# Nanobody changes at a loop-rich surface of an L,D-TPase domain

The surface covered by the nanobody consisted mostly of loops, with a small contribution from strands, and mixed charged side chains with aromatic and aliphatic ones. It belonged to the target, an L,D-TPase catalytic domain-containing protein from Bacillaceae. All structures and binding outcomes described here came from computation, not experiment.

Target sequence: MHLTMLVMMMFLPLLPPQVNEEPVIIVNKATHELSVFEEGHEVFNASAAIGKTSELTPEGQFHVKVKAKDPYYRKKNIPGGAQENPLGTRWIGFDARGTDGRIYGIHGTNRPESIGKSVSAGCIRLQNKDVEKLFDIVSLESEVVIVKSNNEMKSIYDSWIRDGLNRMLNPAT

Starting nanobody: QLQLVESGGGLVQAGGSMRLSCAASRNIEYYEMGWHRQAPGKQRELVAKIFGDSTKYADSVKGRFTISRDNTKNTVYLQMNSLKVEDTAVYYCAADSQIIPPAYWGQGTQVTVSS

Here is the predicted structure of the unmutated complex.
Amino acid sequence: MHLTMLVMMMFLPLLPPQVNEEPVIIVNKATHELSVFEEGHEVFNASAAIGKTSELTPEGQFHVKVKAKDPYYRKKNIPGGAQENPLGTRWIGFDARGTDGRIYGIHGTNRPESIGKSVSAGCIRLQNKDVEKLFDIVSLESEVVIVKSNNEMKSIYDSWIRDGLNRMLNPAT
Amino acid sequence: QLQLVESGGGLVQAGGSMRLSCAASRNIEYYEMGWHRQAPGKQRELVAKIFGDSTKYADSVKGRFTISRDNTKNTVYLQMNSLKVEDTAVYYCAADSQIIPPAYWGQGTQVTVSS
């Protein structure tokens, strides 16, 4: 009893830290792909439209700040759920350039033919069915990683994980 | 969330000048920023707005008021010159993404112009 408890307590520090991950959204501007990874596994993928120029869809690491179903489109006062609403059925906003999640977002579309192209004013567009599924997977504060890469999505994810671990182990660099 | 805090209001003599400030808790560069006012018993009205380099003013304040912004300080200003008694109101700062609601509002600052 006493020796068994001592041995168990000695082995607890040797267990690797539990990697608890919120879903990670990865967007590759080069391939017009969006993937979600949970616990090291790709659980979602879709084709995306992105900004017309490189600067319009910022690269970097951001967090989801806003989620809205059937978003109202302020610029033209178009109700949520309307066929002509350019935001489509969902809005998932993130804090690119220090904004609050109401400027940059992943959203649906009323123009499904635009998917897979660099044609937006900066937001990331998905088919409505795809953004609806994404909306159910991701939560507030989920990571949004936007890159331009020739690598496969799994490799991008693995590199992102590795870079995060390196920063934790070597914070001075 | 975007928080807006107005300052600079108070009592001023007619013909005088005053500058209002609105400090934002986040980057406001990509928002439409504006000043609105509400006199007692009246509806809130637009005074001035700025989006990028574009500005718009209510007819009642053109040539007297100037809206400006400093994106490095996340701050919007309203310079009010040649003040009139009818400029007396609570002045509100607003930020609007122009994409999805809501617009954000400050709590307001009182401007009182005495004759």
């Amino acid at each position: 009893m006493h020796l068994t408890m001592l041995v168990m307590m000695m082995f607890l520090p040797l267990l690797p830290p539990q990697v608890n991950e919120e879903p990670v959204i990865i967007v590759n501007k080069a391939t017009h792909e969006l993937s979600v990874f949970e616990e090291g596994h790709e659980v979602f993928n879709a084709s995306a439209a992105i900004g017309k120029t490189s600067e319009l869809t910022p690269e970097g690491q951001f967090h989801v700040k806003v989620k809205a179903k059937d978003p109202y489109y302020r610029k033209k006062n178009i109700p949520g759920g309307a066929q002509e609403n350019p935001l489509g059925t969902r809005w998932i906003g993130f804090d690119a350039r220090g904004t609050d999640g109401r400027i940059y977002g992943i959203h649906g579309t009323n123009r499904p033919e635009s998917i897979g192209k660099s044609v937006s004013a900066g937001c990331i567009r998905l088919q409505n069915k795809d953004v609806e599924k994404l909306f159910d997977i991701v939560s507030l504060e989920s990571e949004v990683v936007i890159v331009k890469s020739n690598n496969e999505m799994k490799s991008i994810y693995d590199s992102w994980i590795r870079d995060g671990l390196n920063r934790m182990l070597n914070p001075a660099t | 969330q975007l928080q807006l805090v107005e300052s600079g209001g108070g009592l001023v003599q007619a013909g005088g000048s005053m500058r209002l400030s609105c400090a934002a808790s986040r980057n406001i560069e990509y928002y439409e920023m504006g000043w609105h006012r509400q006199a007692p018993g009246k509806q809130r009205e637009l005074v001035a707005k700025i989006f990028g380099d574009s500005t718009k003013y209510a007819d009642s304040v053109k040539g007297r008021f100037t809206i400006s912004r400093d994106n490095t300080k996340n701050t919007v200003y309203l310079q009010m010159n040649s003040l009139k008694v009818e400029d007396t109101a609570v002045y509100y700062c607003a930020a609007d993404s122009q994409i999805i609601p809501p617009a954000y509002w400050g709590q307001g600052t009182q401007v009182t112009v005495s004759s």

Numbering is sequential along each chain and follows no antibody scheme. The nanobody met the target through two of its variable loops, CDR1 and CDR3. Each trial made one change to the template, the best nanobody so far, and was judged against it.

## Trial 1: Y104T

Nanobody Y104, in CDR3, lay against target D100 and R102 and hydrogen-bonded to both. With threonine there, the design ranked far lower. No reliable complex emerged, perhaps because threonine was too short to replace the ring or place its hydroxyl as far out.

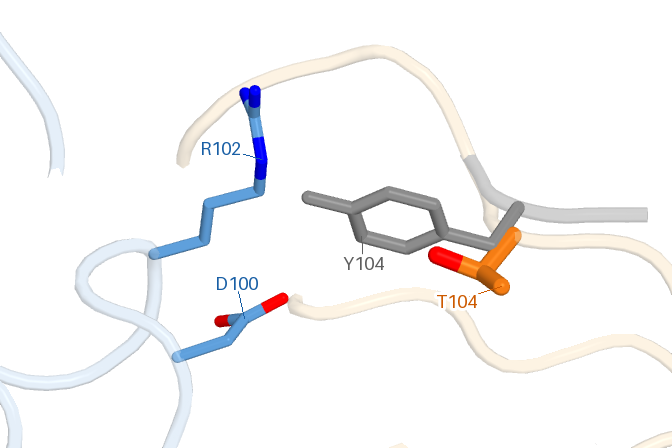
Y104T beside target D100 and R102, with the old side chain gray, the new one orange and target residues blue. Dashes in these pictures mark polar contacts in a single prediction; a bond that most other predictions lack is treated as absent in the text.

## Trial 2: I99K

In CDR3, I99 touched target L87, W91 and I103 and shared a backbone hydrogen bond with R74. The lysine variant was predicted to bind better and became the template. It exchanged the contact with target L87 for one with C123, kept the others and added a hydrogen bond to the I103 backbone. Nanobody D96 also settled against target R74. Lysine probably suited the site because its slender hydrocarbon stem could pack while its amine reached a polar partner.

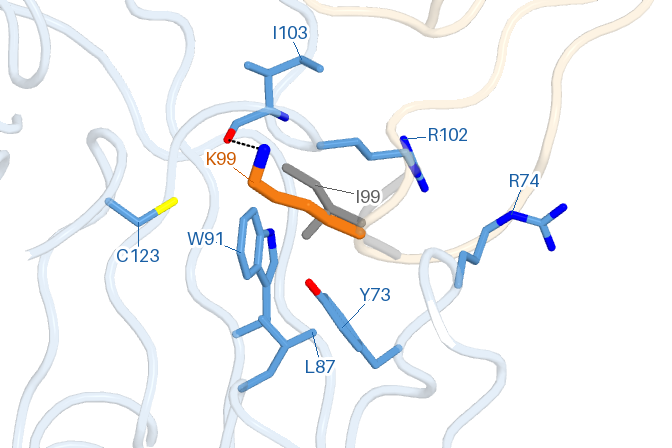
I99K among target R74, L87, W91, I103 and C123.

## Trial 3: I100W

Tryptophan replaced the neighbouring I100, which rested on target W91 and R102. The change was expected to reduce affinity greatly. The nanobody could not be placed with confidence, suggesting too little room for the bulky indole.

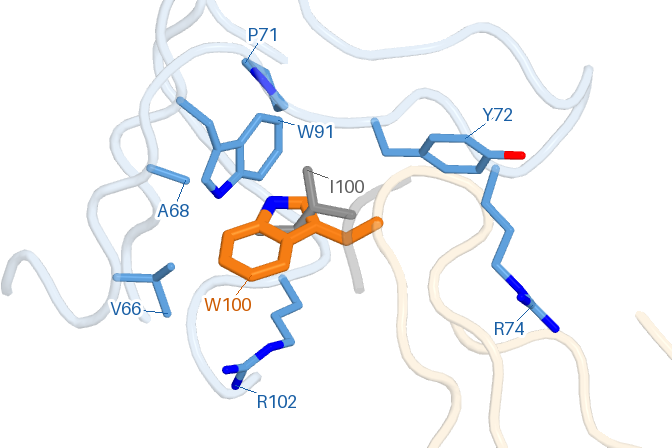
I100W with target residues including W91 and R102.

## Trial 4: K99F

Nanobody K99, which contacted target W91, I103 and C123 and bonded to the R74 and I103 backbones, became phenylalanine. This design ranked far lower. Its binding arrangement was uncertain, but a rigid ring without a hydrogen-bond donor was plausibly a poor substitute for flexible lysine.

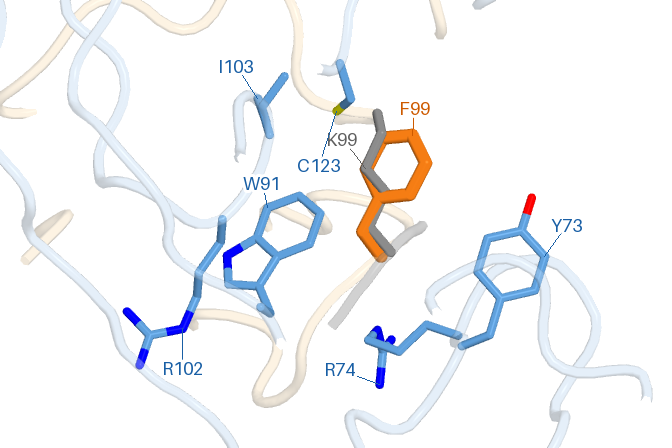
K99F near target R74, W91, I103 and C123.

## Trial 5: F51K

F51, in CDR2, had no persistent contact with the target. Lysine there ranked higher and joined I99K in the template. It made no lasting contact either, although nanobody Y31 picked up packing against target T99, as also seen in the starting design. The contacts did not clearly explain the gain.

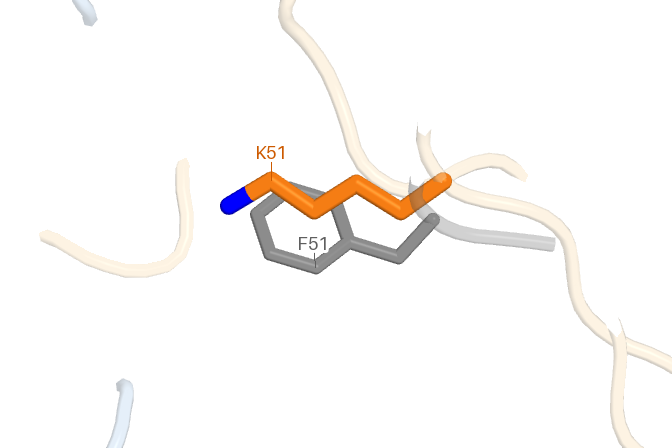
F51K, with no target residue close enough to draw.

## Trial 6: P101E

P101 of CDR3 leaned on target Y72 and R74, with its backbone hydrogen-bonded to R102. Glutamate left the ranking about the same and was not retained. It preserved those contacts and added a salt bridge to target R74, while nanobody Q98 gained packing on target K75. These gains may have been offset as nanobody Y31 lost its contacts with target T99 and the D100 backbone.

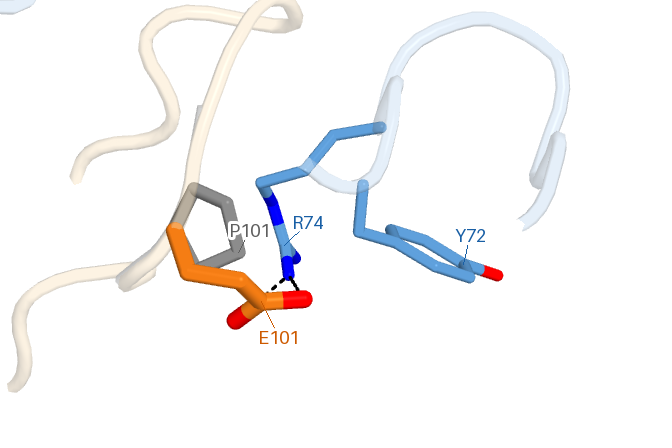
P101E beside target Y72 and R74.

## Trial 7: K56N

Asparagine replaced K56, a CDR2 residue without a stable target partner. Predicted binding was essentially unchanged, and the template kept lysine. The new residue likewise stayed out of the interface, which probably explained the indifference.

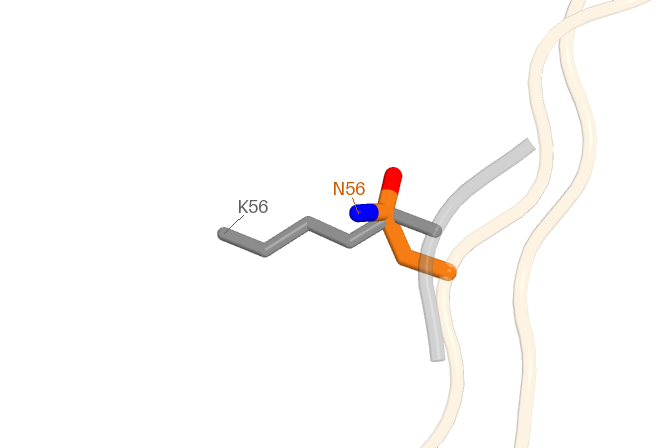
K56N, with no target residue within drawing distance.

## Trial 8: Q98D

Q98, in CDR3, was linked to target K75 by a hydrogen bond between backbones. The aspartate variant was predicted to bind worse. It kept that bond and packed against K75, but nanobody D96 lost its packing on target R74, and nanobody K99 lost target C123 and its bond to I103. One local gain apparently unsettled the neighbours.

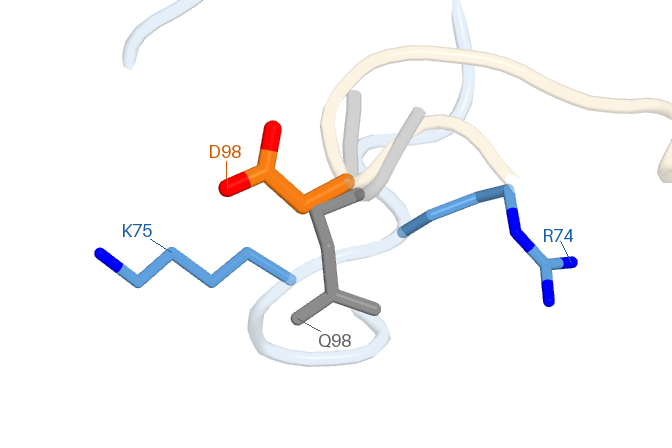
Q98D beside target R74 and K75.

## Trial 9: D96N

D96 of CDR3 lay against target R74 and formed a salt bridge with it. Changing it to asparagine was expected to reduce affinity sharply. No dependable pose was found. Because asparagine is similar in size but neutral, the negative charge seemed important.

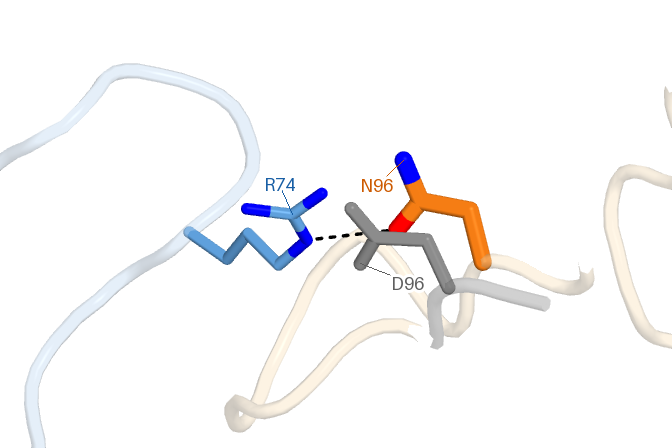
D96N beside target R74.

## Trial 10: K99T

Threonine took the place of nanobody K99, which reached target W91, C123 and the I103 backbone. The design ranked lower. Threonine kept the backbone bond to target R74 and touched L87 and W91, but missed C123 and the I103 bond, probably for lack of length.

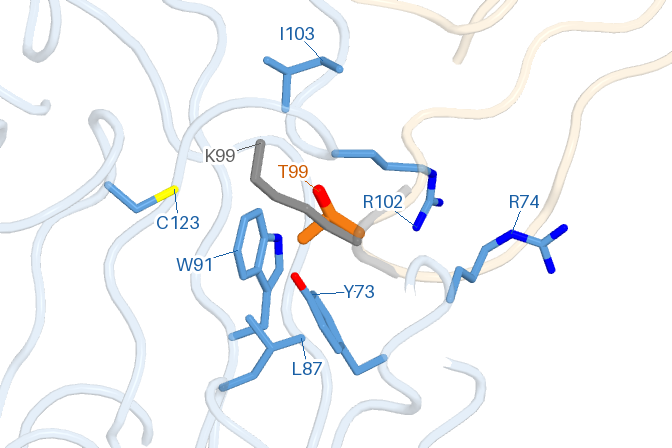
K99T among target R74, L87, W91, I103 and C123.

## Trial 11: D96I

Nanobody D96, the salt-bridge partner of target R74, was changed to isoleucine. Predicted binding was far worse. Isoleucine still touched R74 but could not pair with its charge, the likely main cost. Nanobody K99 and P101 also lost their packing on target C123 and R74, respectively.

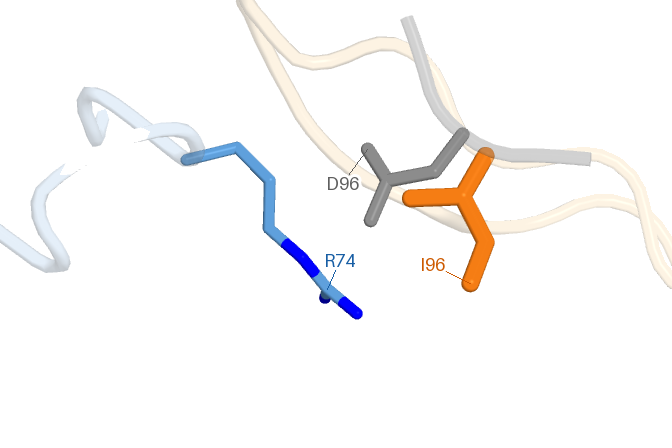
D96I next to target R74.

## Trial 12: S97Y

S97, in CDR3, sat against target R102 and hydrogen-bonded to its backbone. Tyrosine at this position ranked far lower. The complex could not be modelled reliably; a large ring probably did not fit where serine had approached the target backbone so closely.

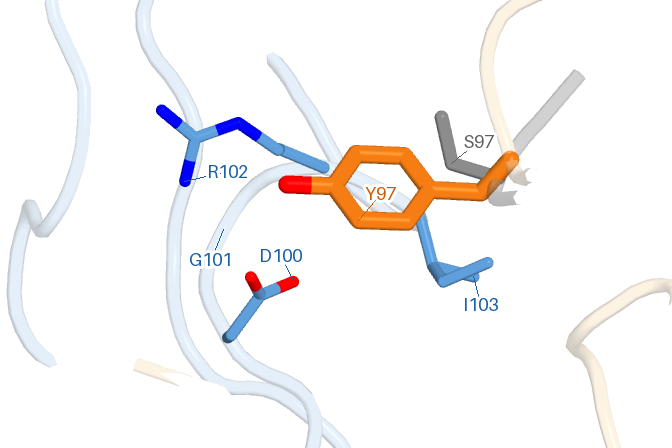
S97Y laid onto the template's pose, with target D100, G101, R102 and I103.

## Trial 13: D96E

Glutamate lengthened nanobody D96, which both packed and paired charges with target R74. The variant was predicted to bind worse. The salt bridge survived, but neither this residue nor nanobody P101 packed on R74 any longer, and nanobody K99 lost target C123. Keeping the charge seemed to limit the damage, while the extra carbon disturbed the fit.

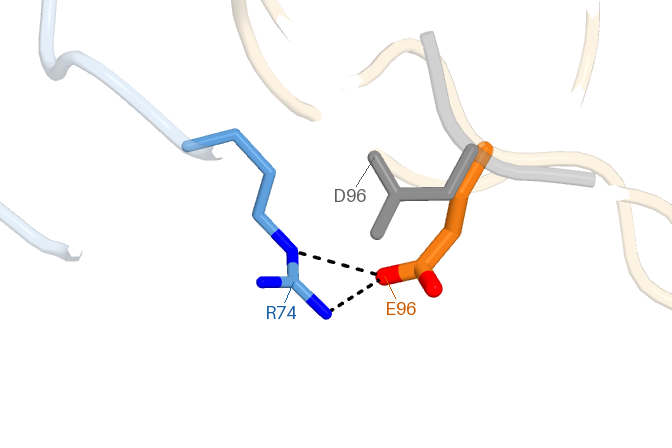
D96E with target R74.

## Trial 14: S97Q

Nanobody S97, bonded to the backbone of target R102, became glutamine. The design ranked far below the template. Glutamine lost R102 and only grazed target K75. Contacts shifted in both loops: nanobody Q98 and K99 engaged target R102, while nanobody N27 lost its bond to target R97. The longer side chain apparently forced a less favorable arrangement.

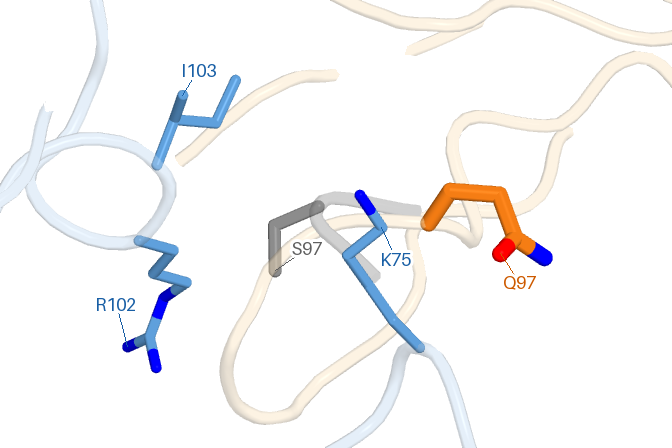
S97Q near target K75, R102 and I103.

## Trial 15: K99P

Proline replaced nanobody K99, whose backbone bonded to target R74 while its side chain lay along W91 and C123. A large reduction in affinity was expected. No trustworthy pose resulted. Proline lacks lysine's reach and a backbone amide hydrogen, and may also have distorted the loop.

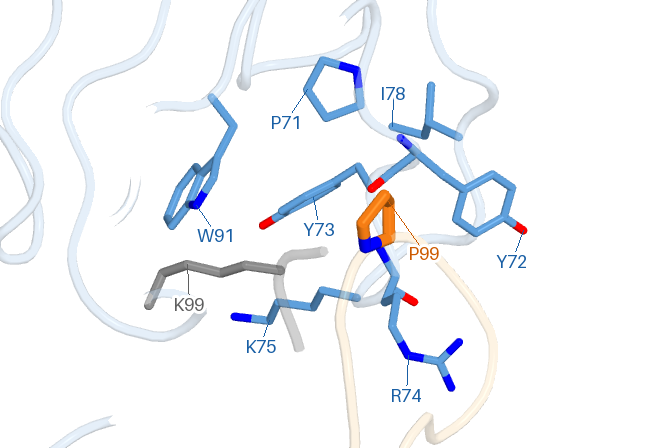
K99P laid onto the template's pose, with target residues including Y73, R74 and W91.

## Trial 16: Y30N

Y30, in CDR1, rested against target R97 and I103. With asparagine, the design ranked lower. The new residue kept I103 and hydrogen-bonded to the target's Y104, but lost R97; nanobody Y31 also lost target T99 and the D100 backbone. The new bond seemingly could not repay the loss of a broad aromatic surface.

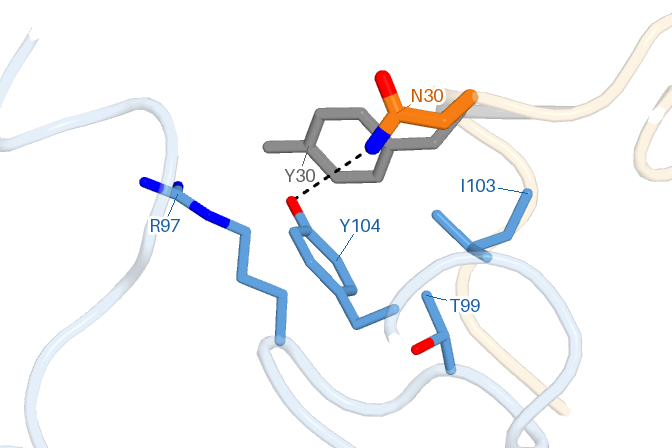
Y30N among target R97, T99, I103 and Y104.

## Trial 17: D96R

Arginine reversed the charge of nanobody D96, which paired with target R74. This variant was predicted to bind far worse. Its placement remained unresolved, consistent with repulsion between two arginines where a salt bridge had been.

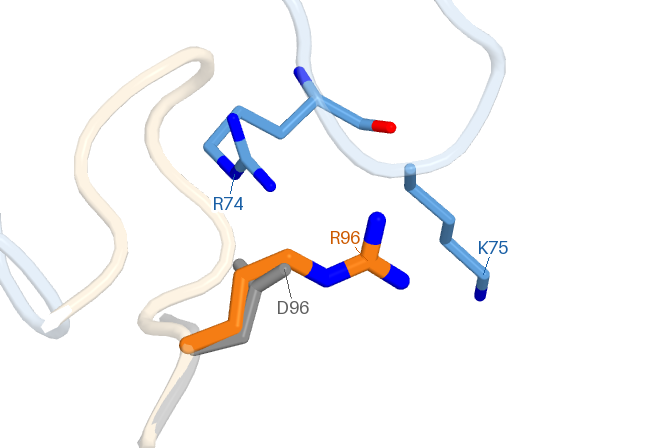
D96R laid onto the template's pose, with target R74 and K75.

## Trial 18: S97D

Aspartate replaced nanobody S97, which touched target R102 and bonded to its backbone. The design ranked far lower. No convincing complex formed despite the nearby arginine. As with tyrosine and glutamine, the side chain may simply have been too large.

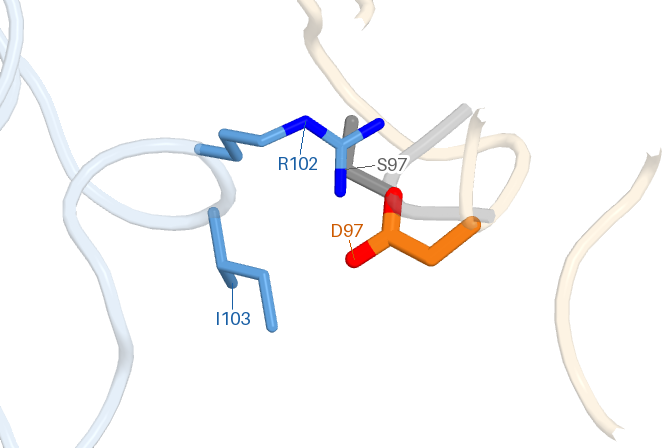
S97D beside target R102 and I103.

## The design carrying I99K and F51K

The best design overall combined I99K and F51K. It ranked far higher than the starting nanobody, and its interface was predicted with moderate confidence.

Final nanobody: QLQLVESGGGLVQAGGSMRLSCAASRNIEYYEMGWHRQAPGKQRELVAKIKGDSTKYADSVKGRFTISRDNTKNTVYLQMNSLKVEDTAVYYCAADSQKIPPAYWGQGTQVTVSS

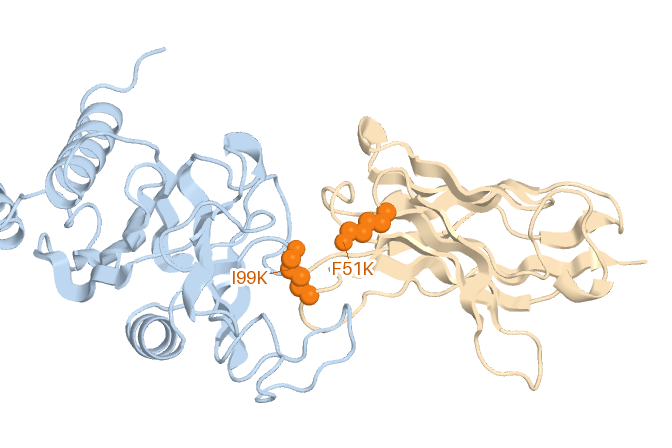
The final complex, with the target pale blue, the nanobody pale orange and the I99K and F51K side chains as orange spheres.

The predictions favored a binder whose CDR3 fitted closely against target R74, W91, R102 and I103. On the nanobody, this meant a short acid at position 96 to pair with target R74, a small serine at 97 against the target backbone, and a long, flexible lysine at 99 that could both pack and donate a hydrogen bond. Glutamine at 98, isoleucine at 100 and tyrosines at 30 and 104 were each preferred to the single alternative tried. Lysine at 51 was favored for unclear reasons, while positions 56 and 101 tolerated asparagine and glutamate, respectively.

The predictions argued most strongly against removing the negative charge at nanobody position 96, enlarging 97 or 100, putting phenylalanine or proline at 99, and shortening 104. They also suggested that a new contact was worth little when neighbouring residues lost theirs.